Target, the F0F1 ATP synthase subunit epsilon of an Alphaproteobacteria bacterium: MTKLQFELVSPEGSVLSAQVDSVRVPSSEGEFGALARHSPLMAIIATARDADSPVILEVSNDGTISQYQIEGGFVDVTPLSVSVLATQITKL

Starting nanobody, numbered sequentially: EVQLVESGGGLVQTGGSLRLSCTASGSLSIINIMGWYRQVPGTQYELVAGINSGGSTVYEDSVKGRFTISRDNAKNTLYLQMNSLKPEDTGMYYCAGFSLRYKKLSWGQGTQVTVSS

This is the structural model for those sequences.
């Protein structure tokens, strides 16, 4: 089973740095899933339409789903890693 | 550890141009992703533009066609060329960068941009 390195960071520090199975990314052009060996891509994280529609990033690892509310950021995807830089990150 | 220092801010009239610089204390080639963020005090940070080590870029919709992010690894400098400036572009501009090798986020002190009517 191939894991990918996931980095989730904000100006206050690293929120998560781990090997994970997949990340579901809420980009401004649509939600996509990132796995190991994903094609390179850079995208802006979606902006919440209102308080009832928060922007949620999901991390899947060993059958466990972790959710994070994200504000103001972008993602860089490579075949071996996914890095999200965001201005605010809240683990749900 | 990489330190980032912004410069090039100032006061400019609507329609004017500024070029921001962000100089790294170490090699930019080890920083995998970089970006410019801005903030008006009392508001949340807004992404302006981002760039990765391969040269791919992203821009916030409000700045597309007016701003250009670029990097010069020989000079260890990230740039933001800002053209056709508007009063809503006013804010403190911050350079940020993340190195996968060192697992380190660097965030500069900011440079003020003020666009007058």

None of these binders has been made or assayed; all structures and binding effects are computed.

## Variant 1

F98E+L105W alters CDR3 of the parent, meaning the best design so far, here the starting nanobody. F98 packs against target E7, V9 and L85, and L105 against target S10, P11 and L85. The mutant is expected to bind less avidly than the parent. E98 hydrogen-bonds to target S83 but brings a negative charge near target E7, and binder K103 loses its salt bridge to E7. W105 touches target V9 and L85. Repulsion may contribute, and neither replacement is kept.

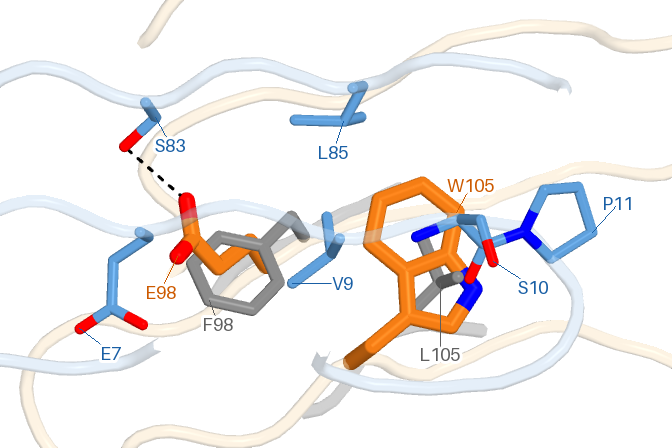
F98E+L105W near target E7, V9 and L85, with old side chains gray, new ones orange and target residues blue. Dashes in these pictures mark polar contacts in a single prediction; a bond that most other predictions lack is treated as absent in the text.

## Variant 2

In I33V+N52Q, CDR1 residue I33 starts against target F74, D76 and L85, while CDR2 residue N52 touches target M42 and hydrogen-bonds to D76. Introduced together, the replacements are predicted to impair binding. Both keep their neighbors, but Q52 loses the hydrogen bond, perhaps because its extra methylene misplaces the amide.

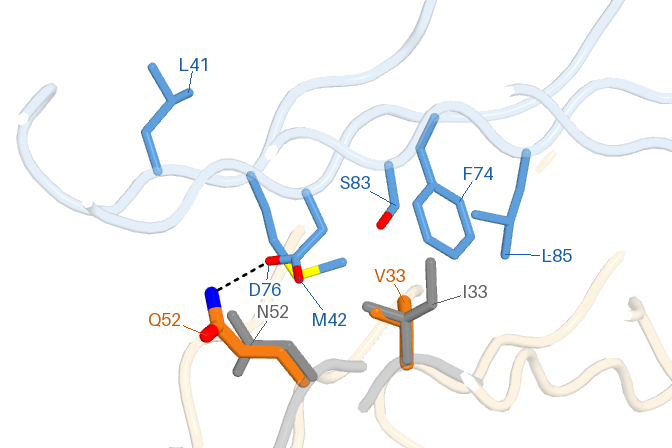
I33V+N52Q beside target M42, F74 and D76.

## Variant 3

N52K+Y59V replaces the same partner of target D76, along with a CDR2 tyrosine that grazes target I44. Predicted binding deteriorates versus the parent. K52 forms a salt bridge with D76, but binder Y37 loses its hydrogen bond to the target L85 backbone, and binder V58 leaves target A43. The long lysine may gain its charge pair at the expense of the surrounding fit.

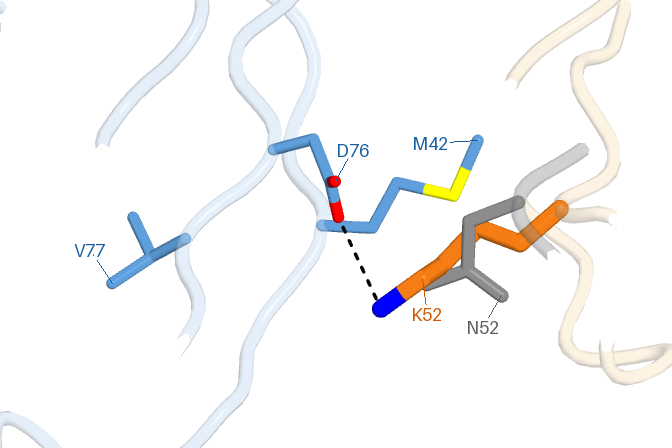
N52K beside target M42 and D76.

## Variant 4

N32Y+F98R+L100T changes a CDR1 residue that brushes target D76 and two CDR3 residues resting on target E7. The mutant is expected to bind about as well as the parent. R98 keeps the phenylalanine's contacts and adds a salt bridge to E7, T100 has no stable contact, and Y32 grazes target S83. Gains and losses may cancel, and the parent stays.

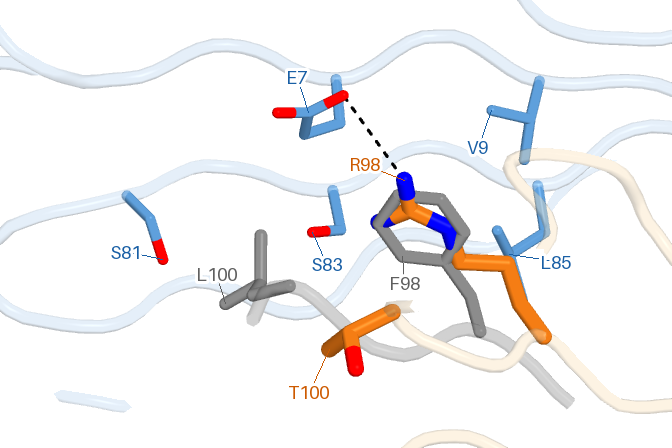
F98R+L100T near target E7, V9 and L85.

## Variant 5

N52V+V58M replaces the asparagine bonded to target D76 and a CDR2 valine lying against target M42, A43, I44 and F74. The pair is predicted to impair binding severely. No reliable binding geometry emerges, so the cause is uncertain, although valine cannot supply the side-chain hydrogen bond and methionine might crowd the hydrophobic patch.

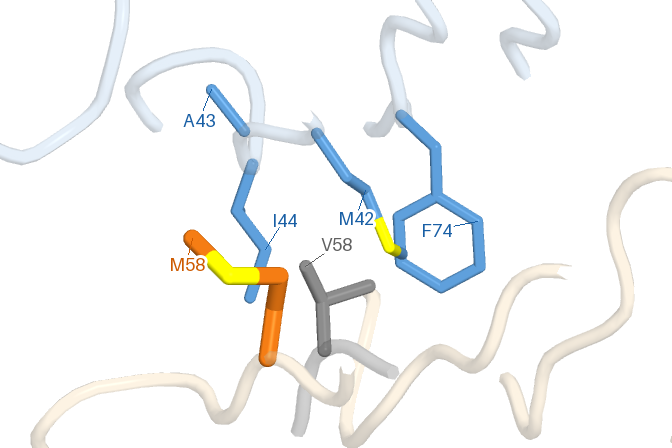
V58M beside target M42, A43, I44 and F74.

## Variant 6

I33F+Y59W enlarges a residue touching target F74, D76 and L85 and another at the edge of target I44. Modelled binding falls below the parent's. F33 keeps its contacts and adds target S83, while W59 remains peripheral. The contacts do not explain the decline.

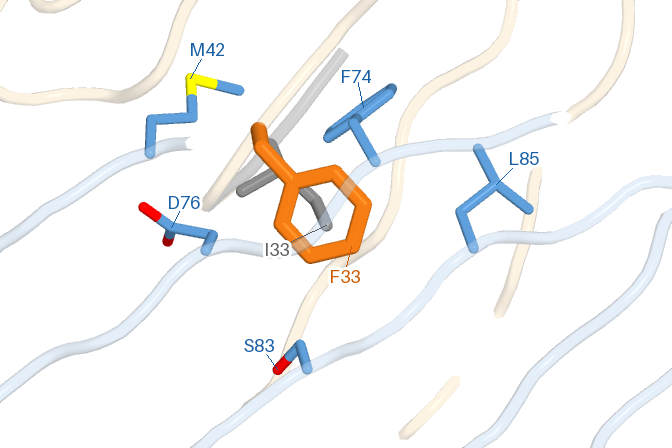
I33F near target F74, D76, S83 and L85.

## Variant 7

N32G+G50S+L100V involves light contacts from N32 to target D76 and from CDR2 residue G50 to target M42 and F74, plus L100's packing on target E7. The mutant is expected to bind far less avidly than the parent. Its placement is uncertain. A hydroxyl at position 50 may suit its nonpolar neighbors poorly, but no single replacement can be blamed.

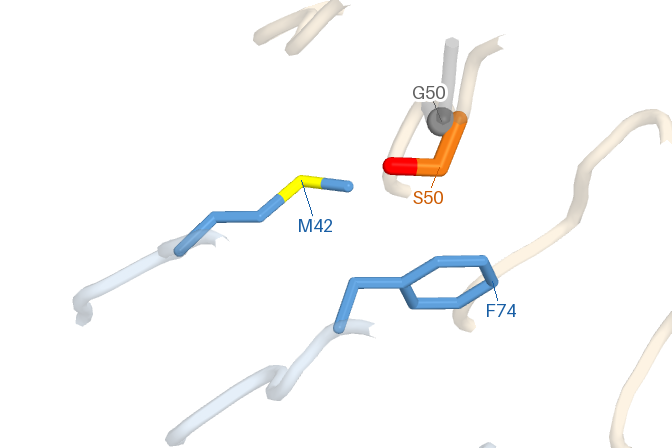
G50S beside target M42 and F74.

## Variant 8

G50D+F98I+L100Q+L105V changes the glycine near target M42 and F74 and three CDR3 residues covering target E7, V9, S10, P11 and L85. Together they are predicted to weaken binding greatly, and no dependable complex is obtained. Burying an aspartate against hydrophobic residues would be costly, though the CDR3 changes could also matter.

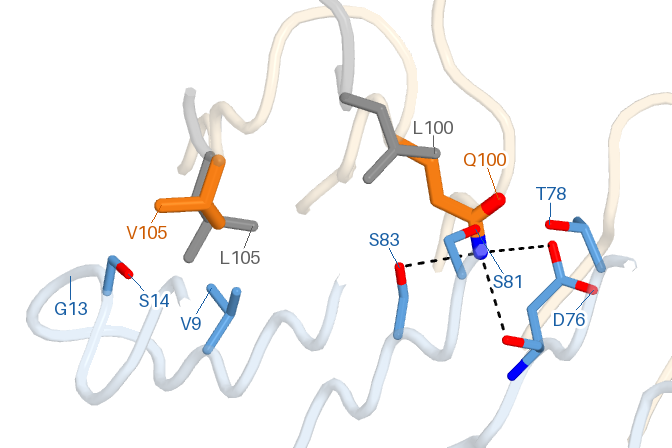
L100Q+L105V, with target residues including V9, G13 and S81.

## Variant 9

I51V+Y59I trims two CDR2 residues that only skim target M42 and I44, respectively. Predicted binding holds roughly steady. The new side chains make the same marginal contacts, suggesting that these positions contribute little directly. The parent is retained.

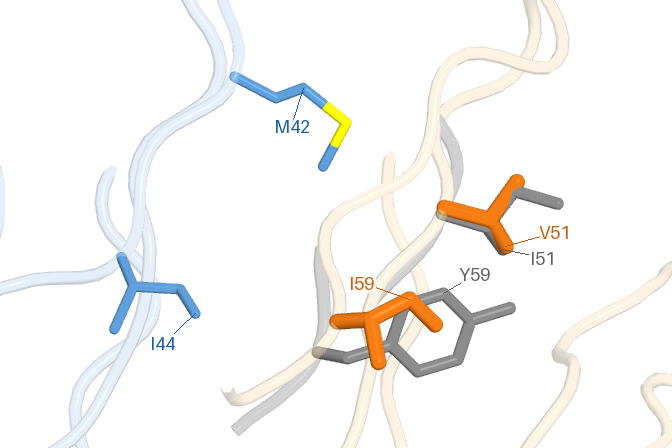
I51V+Y59I near target M42 and I44.

## Variant 10

N52L+T57A+V58H+K103L changes three CDR2 residues around target M42, including those contacting D76 and F74, and the CDR3 lysine paired with target E7. The mutant is expected to bind much less avidly than the parent. It cannot be placed with confidence. Plausibly, the leucines deprive two target carboxylates of partners while histidine brings polarity into a hydrophobic patch.

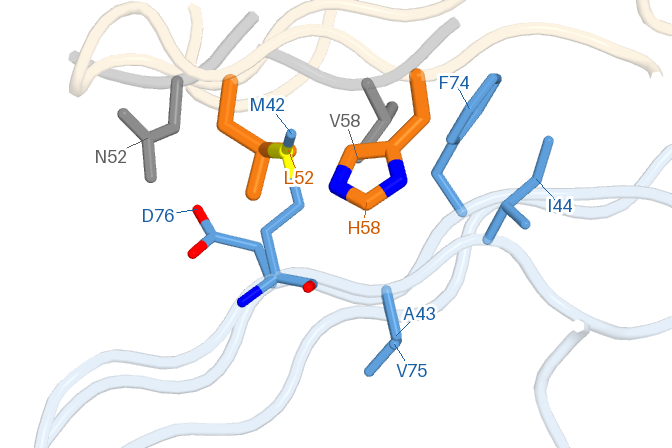
N52L+V58H near target M42, I44, F74 and D76.

## Variant 11

In S56G+L105I, CDR2 residue S56 initially grazes target M42, and L105 sits against target S10, P11 and L85. The pair has little predicted effect on binding and is not adopted. G56 still grazes M42, while I105 only brushes target V9, S10, P11 and G13. A new hydrogen bond from binder K103 to target S17 may offset the looser packing.

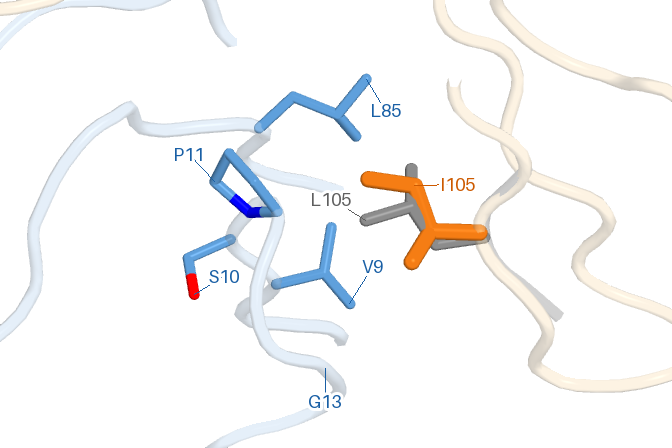
L105I beside target S10, P11, G13 and L85.

## Variant 12

N52Q+L100D+L105I replaces residues contacting target D76, E7 and P11, respectively. Computed binding deteriorates sharply, with no trustworthy arrangement of the complex. Because L105I was tolerated in variant 11, suspicion falls on the other two: Q52 lacked the D76 hydrogen bond in variant 2, and D100 could repel E7.

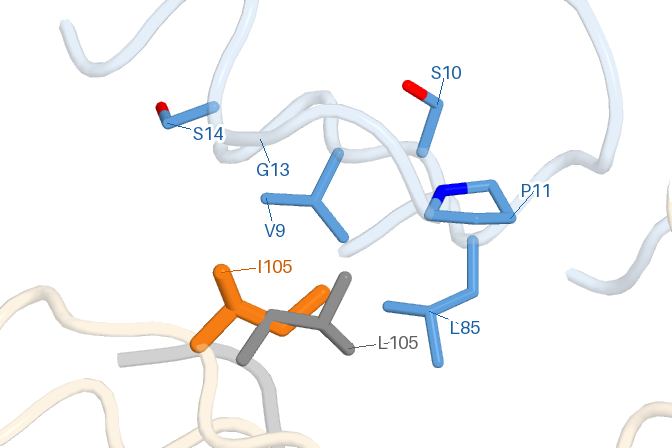
L105I near target V9, P11 and L85.

## Variant 13

I31L+I33A+S56T changes CDR1 residue I31, which has no stable target contact, I33 on target F74, D76 and L85, and S56 beside target M42. The mutant is expected to bind much as the parent does. L31 stays clear of the target and A33 gives up L85, while T56 packs against M42, possibly compensating. The parent is unchanged.

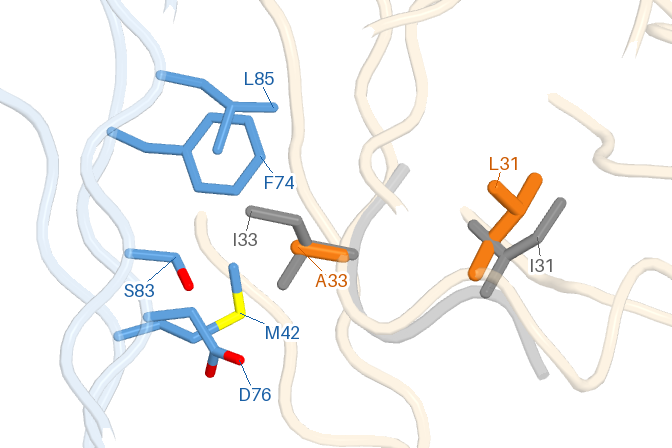
I31L+I33A, with target F74, D76 and L85.

## Variant 14

I51E+N52L+K103L+L105S replaces a residue skimming target M42, the polar partners of target D76 and E7, and the leucine on target P11 and L85. The combination is predicted to impair binding drastically and yields no credible binding mode. It shares N52L+K103L with variant 10, again suggesting a cost to removing both polar partners.

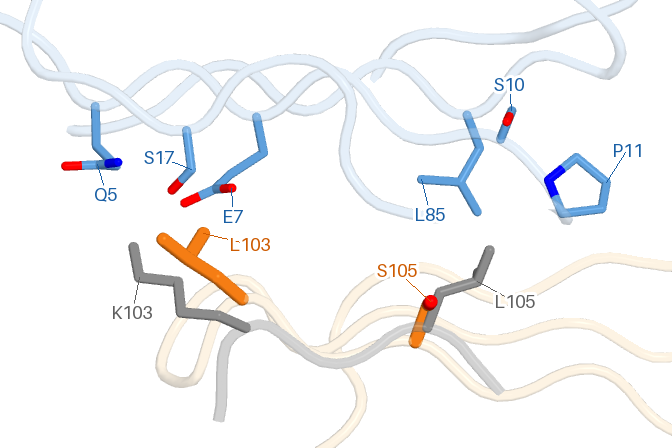
K103L+L105S near target E7, P11 and L85, with the variant overlaid on the parent's pose.

## Variant 15

S56M+L105V changes the serine at the edge of target M42 and the leucine against target S10, P11 and L85. Predicted binding improves, and this variant becomes the parent. M56 packs against target P40, L41 and M42, V105 shifts to target S10 and G13, and binder Y37 gains target G73. Methionine's reach across a nonpolar surface is a likely benefit, though its effect is not isolated.

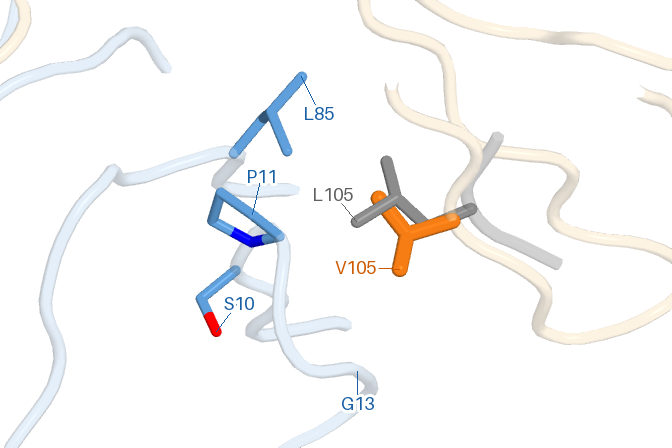
L105V beside target S10, P11, G13 and L85.

## Variant 16

I33Q+G50A+F98Y acts on the new parent, where I33 touches target F74 and D76, G50 grazes target M42 and F74, and F98 rests on target E7 and V9. The mutant is expected to bind more avidly and takes over as parent. Q33 hydrogen-bonds to D76 and reaches target L85, A50 packs on F74, and Y98 hydrogen-bonds to E7 while retaining V9. Binder W107 gains a hydrogen bond to the target P11 backbone as Y37 loses its bond to L85. Giving both carboxylates neutral donors probably helps, and alanine's methyl may fit where serine or aspartate would be too polar.

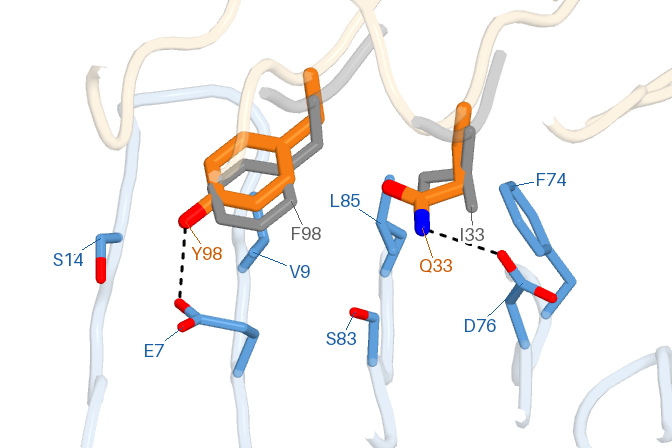
I33Q+F98Y near target E7, V9, F74 and D76.

## Variant 17

L28M+I31F+L100K+V105M changes two CDR1 residues without stable target contacts, plus L100 on target E7 and V105 on target G13. Introduced into the parent, they are predicted to improve binding, and all are kept. M28 and F31 make no lasting contact, M105 packs on target P11 and L85, and binder Q33 adds a hydrogen bond to target S83. K100 touches E7 without a salt bridge. Restored hydrophobic packing at 105 and favorable charge at 100 may both contribute.

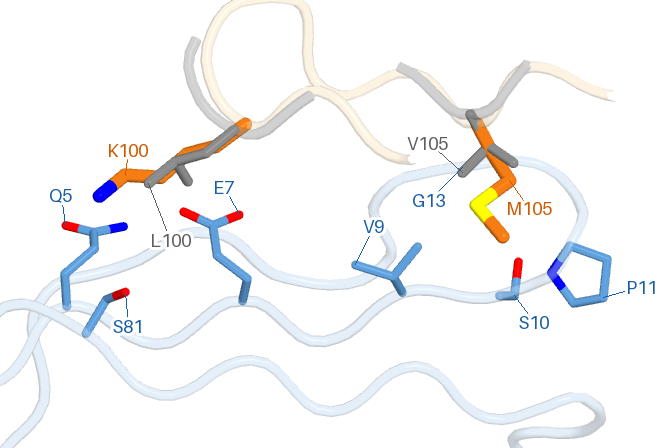
L100K+V105M near target E7, V9, P11 and G13.

## What the target favors

Variant 17 is the best design overall, with a confidently modelled interface and predicted binding far better than the starting nanobody's.

Final sequence: EVQLVESGGGLVQTGGSLRLSCTASGSMSIFNQMGWYRQVPGTQYELVAAINSGGMTVYEDSVKGRFTISRDNAKNTLYLQMNSLKPEDTGMYYCAGYSKRYKKMSWGQGTQVTVSS

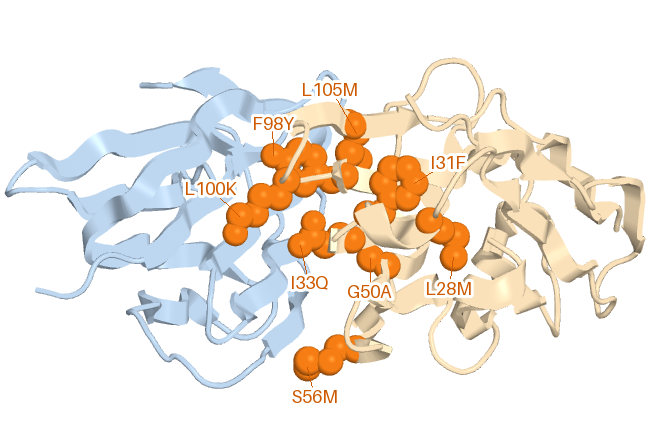
The final complex, with the target pale blue, the binder pale orange and side chains differing from the start as orange spheres.

The predictions favor nonpolar side chains over the target's P40–I44 stretch and F74: a small alanine at binder position 50, a long methionine at 56 and a compact valine at 58. A flexible hydrophobic residue such as methionine at 105 suits target P11 and L85, with framework residues Y37, L47 and W107 adding contacts to target T87, F74 and P11, respectively.

The target's two contacted carboxylates favor hydrogen-bond donors: binder Q33 and N52 for D76, and Y98 for E7, with lysine at 100 nearby. Every variant replacing N52 has weaker predicted binding, even one that adds a salt bridge.

The predictions argue against acidic residues at binder positions 98 and 100, polar ones at 50, larger ones at 58, and losing K103. Since every variant combines replacements, these preferences are inferences from combinations rather than separate effects.